Fitting a nanobody to a SIR2 deacetylase

The surface our nanobody covers is a stretch of helices with loops alongside, where aromatic and aliphatic side chains mix with polar and charged ones. It belongs to a SIR2-family NAD-dependent protein deacetylase from Eubacteriales.

Here is the target: MLDIGRDISDSDFILIGLGEEWESCEMTEELQAAYEKLRKQIENRDYFVVTTVMDGWIHKMGFDNKRIVAPCGNWNYMQCKAACCPDIWMKGEGIGEVCPKCGAPLVENTVESKPYVETGYLSQWQIYMSWLQKSLNRKLLLLELGVGFRTPTVIRWPFEKTAYLNLKSRLYRVHEKLFQIPDNLEDRGISVPVNSVEWTLSV

And here is the starting binder: QVQLVESGGGLVQVGGSLRLSCVVSGSSLFFSSMGWYRQAPGKRREMVADIFFLDITDYAGSVKGRFTISRDNAKKTSYLQMNNVKPEDTGVYYCRLLSYGEYWGQGTQVTVSS

Every structure and change in binding we discuss is computed, not measured. Numbering runs sequentially along each chain, without an antibody scheme. Mutations are always in the binder, and each mutant is built from and compared with the incumbent, the best design so far.

1. The S28R+F52Q mutant's affinity is estimated to be close to that of the starting design. In CDR1, R28 trades hydrogen bonds with target E118 and Y121 for contact with V111. In CDR2, Q52 lets go of target K161. The binder also shifts, so gains and losses may cancel. We keep the starting design.

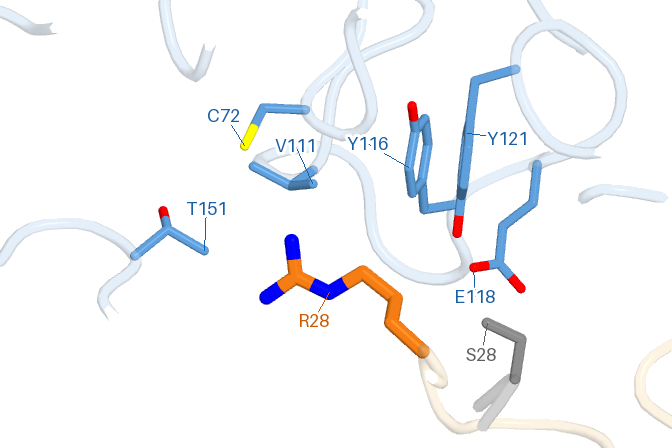
S28R near target V111, E118 and Y121, with the old side chain gray, the new one orange and the target blue. The close-ups each come from a single predicted structure, whose polar contacts are dashed; a bond that most other predictions lack is treated as absent in the text.

2. I56F+Y100F — predicted call: far better. Without its hydroxyl, CDR3 residue 100 gives up hydrogen bonds to target E118 and the P71 backbone, and nestles among P71, C72, V111, Y116, Y121 and T151. In CDR2, F56 reaches target L136 as well as L165, while binder D58 gains a salt bridge to target K161. Both rings plausibly bury more nonpolar surface, though we cannot divide the credit. This becomes the incumbent.

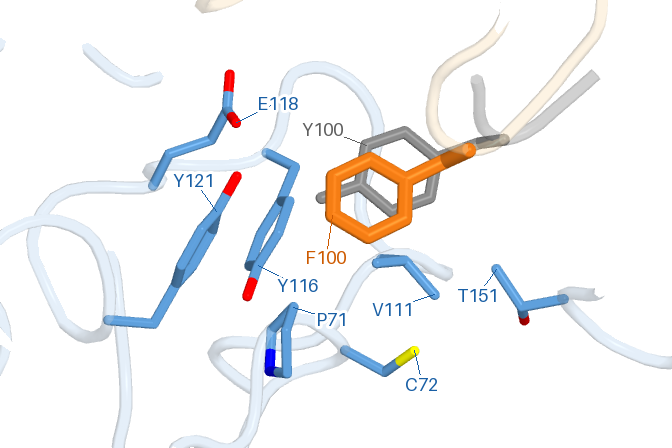
Y100F among target P71, V111, Y116 and Y121.

3. With F52D+F100Y, the binder's predicted hold loosens sharply. D52 forms a salt bridge with target K161, and Y100 recovers its hydrogen bonds. But its ring packs less widely, and binder L54 loses target M129, L132 and Q133. The polar gains apparently cannot repay the lost packing.

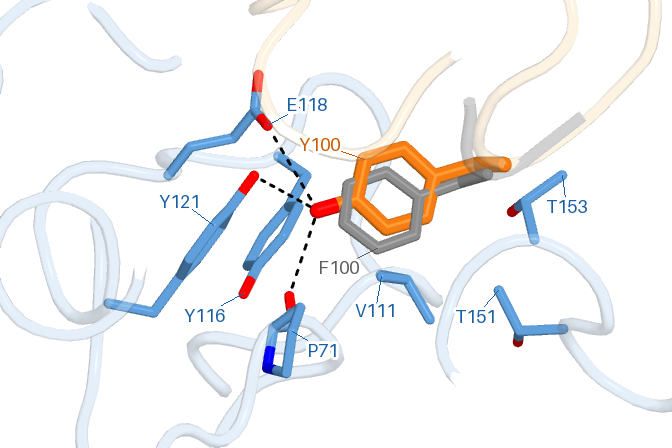
F100Y beside target P71, E118 and Y121.

4. Once F30M+F53D is made, the modelled interaction is severely undermined. F30 in the incumbent lies against target L122 and Q126, and F53 against L132, P158, K161 and T162. The mutant cannot be placed reliably, so we can only suspect that losing the rings, or putting a charge on that patch, is costly.

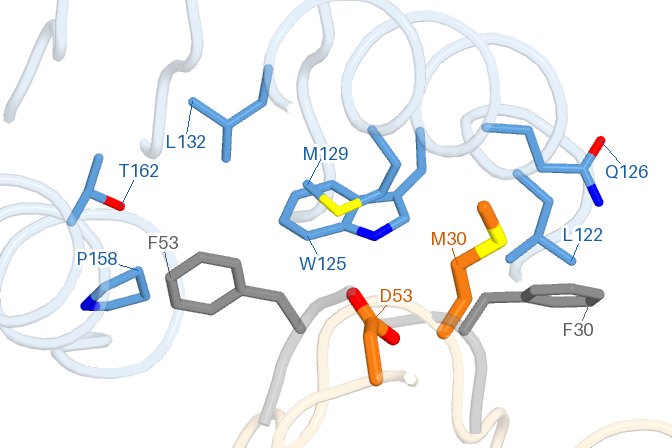
F30M+F53D laid onto the incumbent's pose, near target L122, W125, L132 and P158.

5. The F31L+F100N mutant's affinity is estimated to be far below the incumbent's. It removes one ring from target W125, T153 and V154, and another from the pocket around V111 and Y116. Smaller side chains may leave gaps, but there is no trustworthy pose to confirm that.

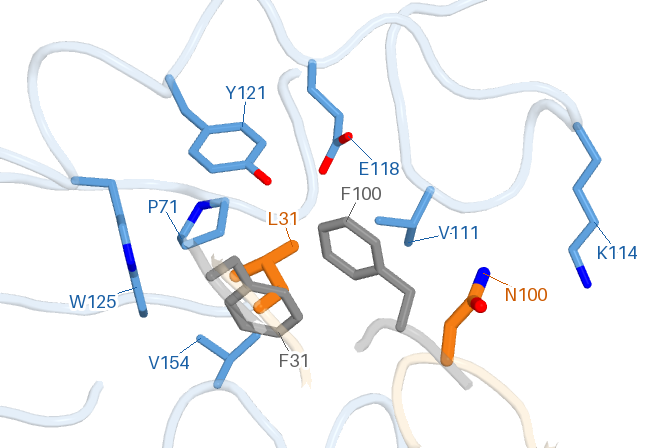
F31L+F100N with target P71, V111, Y121 and W125.

6. S27H+S99Y — predicted call: worse. Residue 27 only grazes target E118, before and after. Y99 keeps the backbone hydrogen bond to target T153 and adds a bond to E118, while binder F31 loses T153. These contacts do not clearly explain the decline.

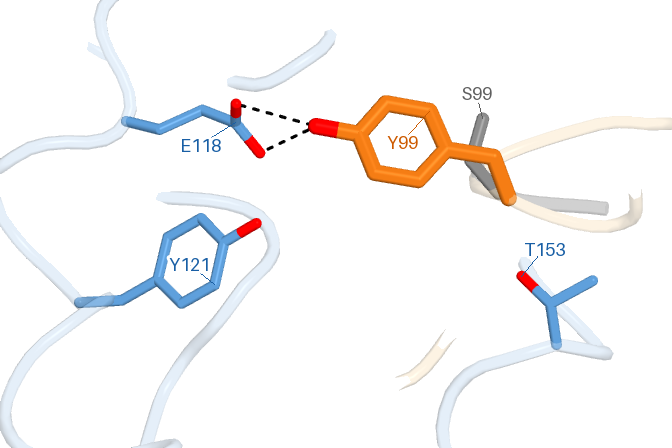
S99Y beside target E118, Y121 and T153.

7. With L54G+F100H, the computed hold loosens greatly. Glycine gives up the leucine's packing against target M129, L132 and Q133. H100 hydrogen-bonds to target E118, Y121 and T153 but lacks the phenylalanine's broad packing. The pose shifts and binder F31 loses contacts too, so the damage probably spreads beyond the mutated sites.

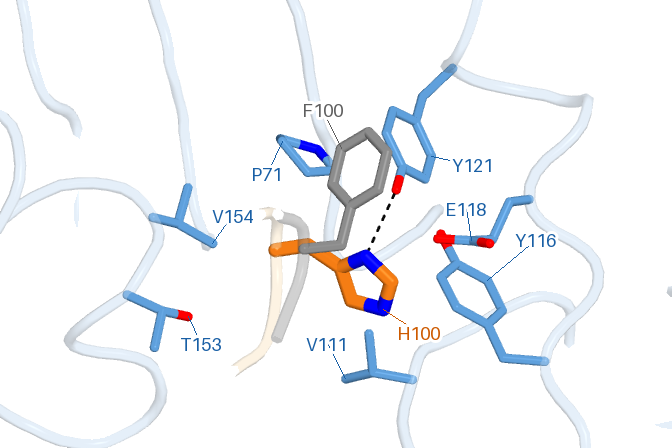
F100H near target E118, Y121 and T153, with the old binder laid onto the new pose.

8. Once F31Q+D58E is made, the predicted interaction is strengthened. Q31 stays against target W125, exchanges T153 and V154 packing for Y121, and hydrogen-bonds to the T153 backbone. E58 keeps the salt bridge to target K161. The amide may satisfy a backbone group, or the longer acid may reach more comfortably. Both mutations go forward.

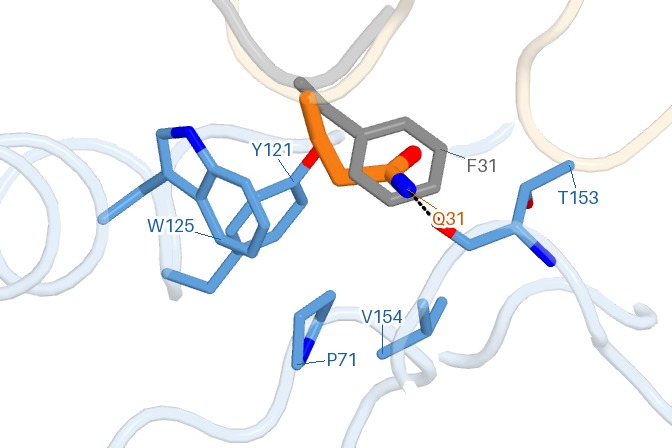
F31Q among target Y121, W125 and T153.

9. The F53Y+S99I mutant's affinity is estimated to be lower than the new incumbent's. Y53 adds hydrogen bonds to target P158 and T162 but loses L165, and I99 drops the backbone bond to target T153. A buried hydroxyl must shed water, so its new bonds may bring little net gain.

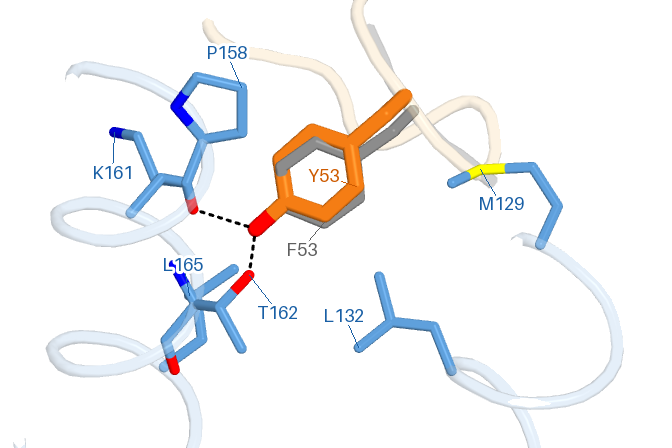
F53Y beside target P158, T162 and L165.

10. F53E+L98F — predicted call: worse. F98 touches target T153 and W157, just as leucine does. E53 keeps target P158 and picks up M129, but loses L132, K161, T162 and L165. An acid on this largely nonpolar patch is the likelier culprit, though it is not tested alone.

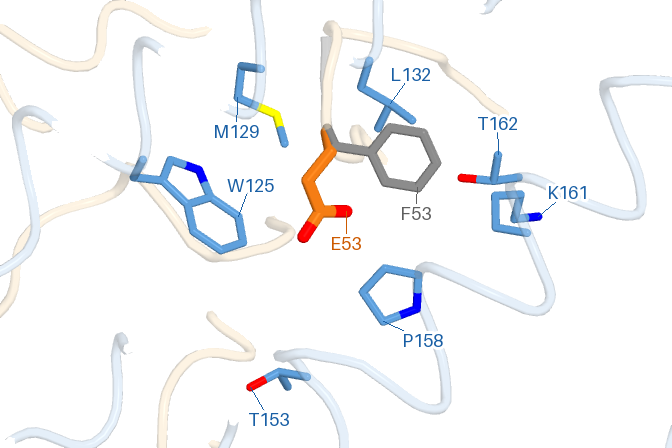
F53E near target M129, L132 and P158.

11. With E58Y+S99K, the modelled hold loosens markedly. Y58 forfeits the salt bridge to target K161, while K99 forms one with target E118 and loses the backbone bond to T153. Binder F53 also loses some packing. Salt bridges, it seems, are not interchangeable.

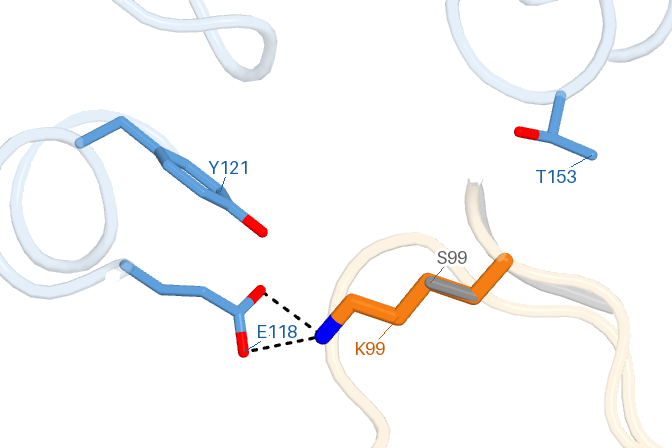
S99K beside target E118, Y121 and T153.

12. Once F30I+F100H is made, the computed interaction is badly undermined. I30 retains the contacts with target L122 and W125. H100 keeps most of the pocket, losing target V154 and adding hydrogen bonds to E118 and Y121. Such modest changes hardly explain so large a drop; burying a more polar ring may contribute.

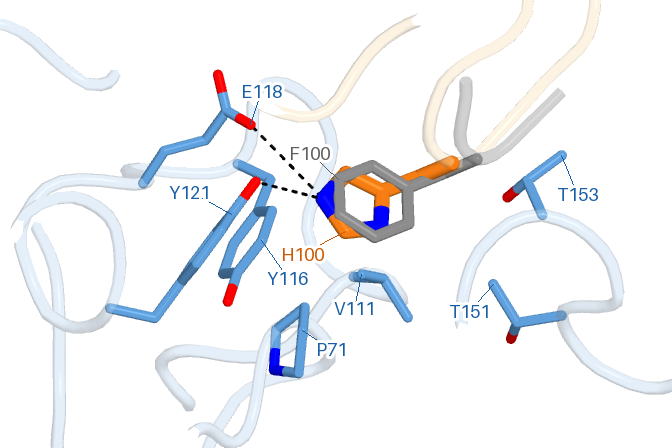
F100H among target V111, Y116, E118 and Y121.

13. The Q31F+F56L mutant's affinity is estimated to fall below the incumbent's. Restoring F31 removes the hydrogen bond to the target's T153 backbone and the contact with Y121. L56 loses target L136 and merely brushes L165, suggesting that leucine is too short to span them. Either loss could matter.

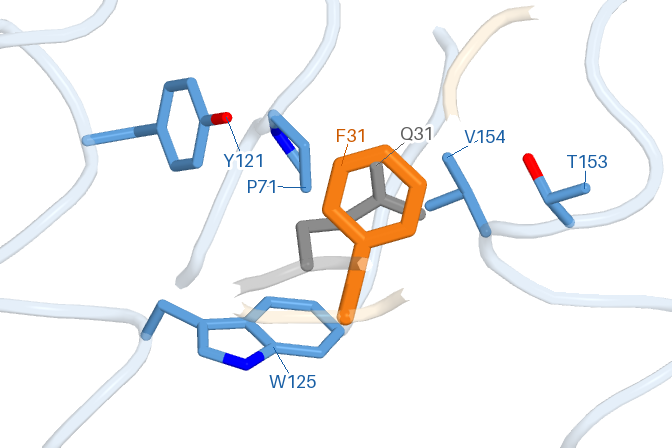
Q31F near target Y121, W125 and T153.

14. Q31W+L54Y — predicted call: far worse. W31 hydrogen-bonds to target Y121 instead of T153, and Y54 moves from target M129 and Q133 toward L136 and T162. Meanwhile, binder F53 loses target K161 and T162, and binder F30 its backbone bond to W125. The larger rings may be displacing their neighbours.

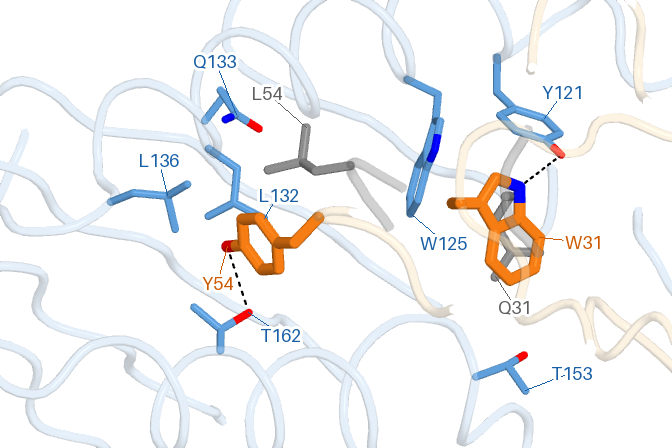
Q31W+L54Y with target Y121, W125, L132 and T162.

15. With S28I+S32F, the predicted hold tightens. S32 has no stable partner, whereas F32 lies against target T153, W157 and P158. I28 surrenders its hydrogen bonds to target E118, but the backbones of binder L29 and F30 take over, as other CDR1 contacts rearrange. Covering more nonpolar surface is a plausible source of the gain. Both mutations join the incumbent.

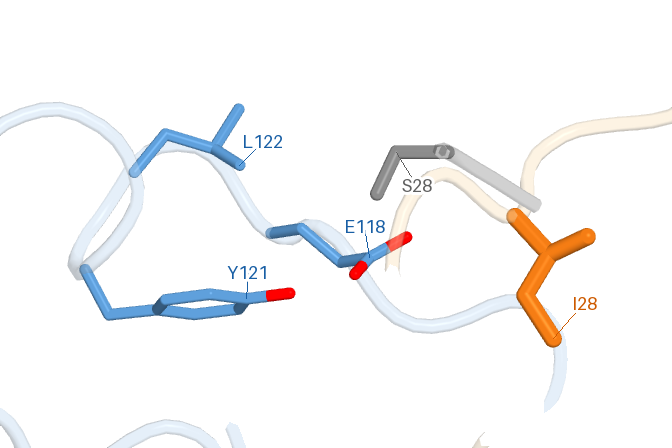
S28I beside target E118, Y121 and L122.

16. Once F32A+E58D is made, the modelled interaction is greatly undermined. Alanine no longer reaches target T153, W157 and P158, and D58 loses target K161. Aspartate does make that salt bridge in an earlier incumbent, so its shorter reach is unlikely to be the whole story.

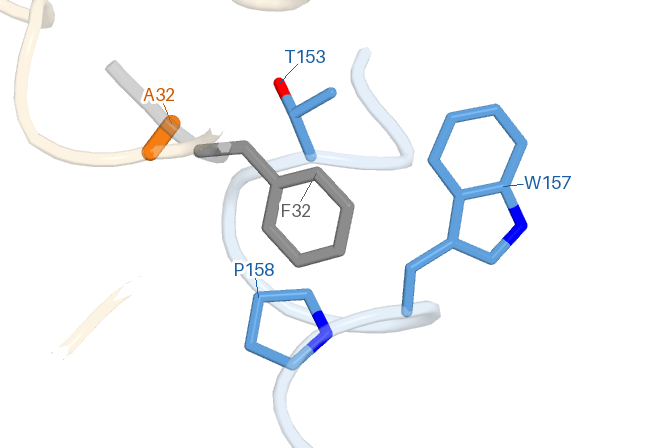
F32A facing target T153, W157 and P158.

17. The L29N+F53E mutant's affinity is estimated to be far lower than the incumbent's. N29 keeps the backbone bond to target E118 and adds contacts with Y121 and W125. E53 leaves target L132, P158 and K161 for M129 alone, and the binder shifts. Again, an acid seems a poor substitute for this ring.

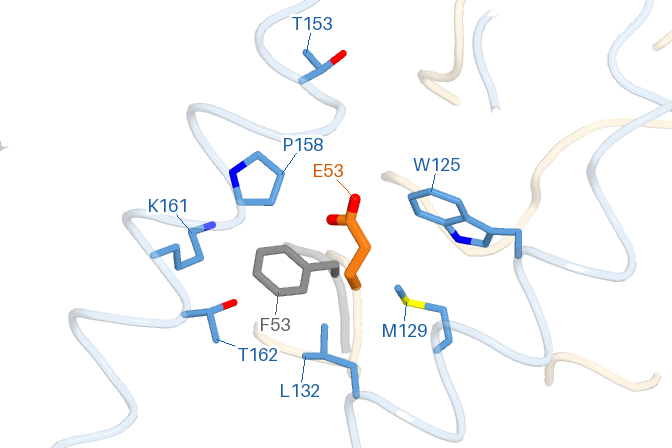
F53E with target M129, L132, P158 and K161.

18. F52Q+L54T — predicted call: far worse. The incumbent's F52 rests on target K161, and its L54 on M129, L132 and Q133. No dependable pose emerges for their polar replacements. F52Q is tolerated in our first mutant, which casts suspicion on L54T, although the background differs.

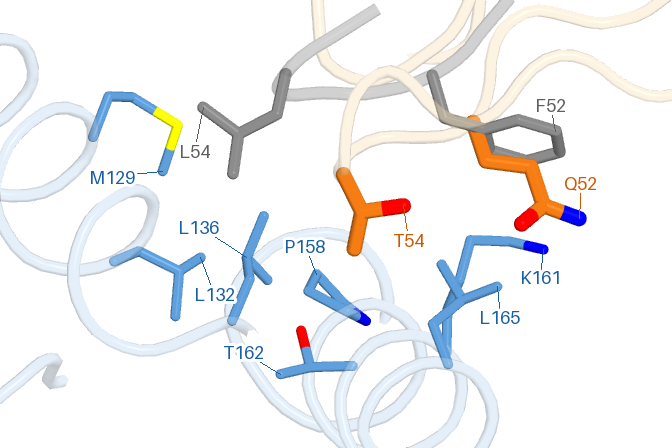
F52Q+L54T laid onto the incumbent's pose, near target M129, L132 and K161.

The best design overall is mutant 15, which carries S28I+F31Q+S32F+I56F+D58E+Y100F. It has a confidently modelled interface and is predicted to bind far better than the start.

Its sequence is: QVQLVESGGGLVQVGGSLRLSCVVSGSILFQFSMGWYRQAPGKRREMVADIFFLDFTEYAGSVKGRFTISRDNAKKTSYLQMNNVKPEDTGVYYCRLLSFGEYWGQGTQVTVSS

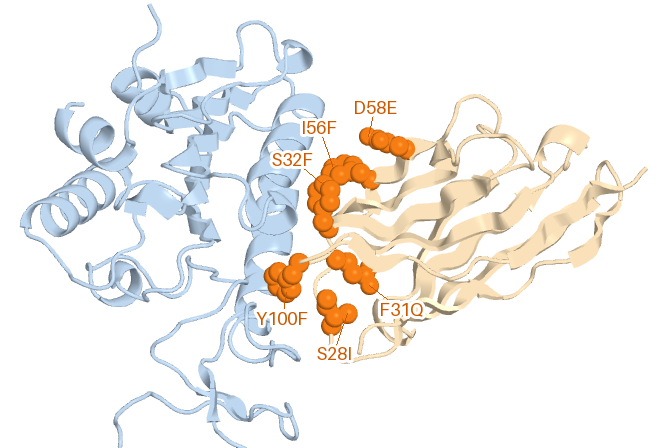
The final complex, with the target pale blue, the binder pale orange and the side chains changed from the start as orange spheres.

So what does this target want? The predictions favor broad nonpolar packing with a few polar anchors. They favor phenylalanine at binder position 100, in the pocket of target P71, V111, Y116 and Y121, and at position 32, against target W157 and P158. In CDR2, they favor F53, L54 and F56 along the helical face that includes target L132, L136 and L165, with E58 pairing with target K161. Binder L29 and F30 add packing and backbone bonds to target E118, and a small S99 anchors its backbone to target T153. Q31 arrives with a gain, but is not among the main contacts of the final interface.

The predictions disfavor acids at binder position 53, polar residues at 100, bulky replacements at 99, and glycine, threonine or tyrosine at 54. Because the mutations come in pairs, each of these preferences is an inference. Taken together, they advise against giving up good packing just to add a hydrogen bond or a salt bridge.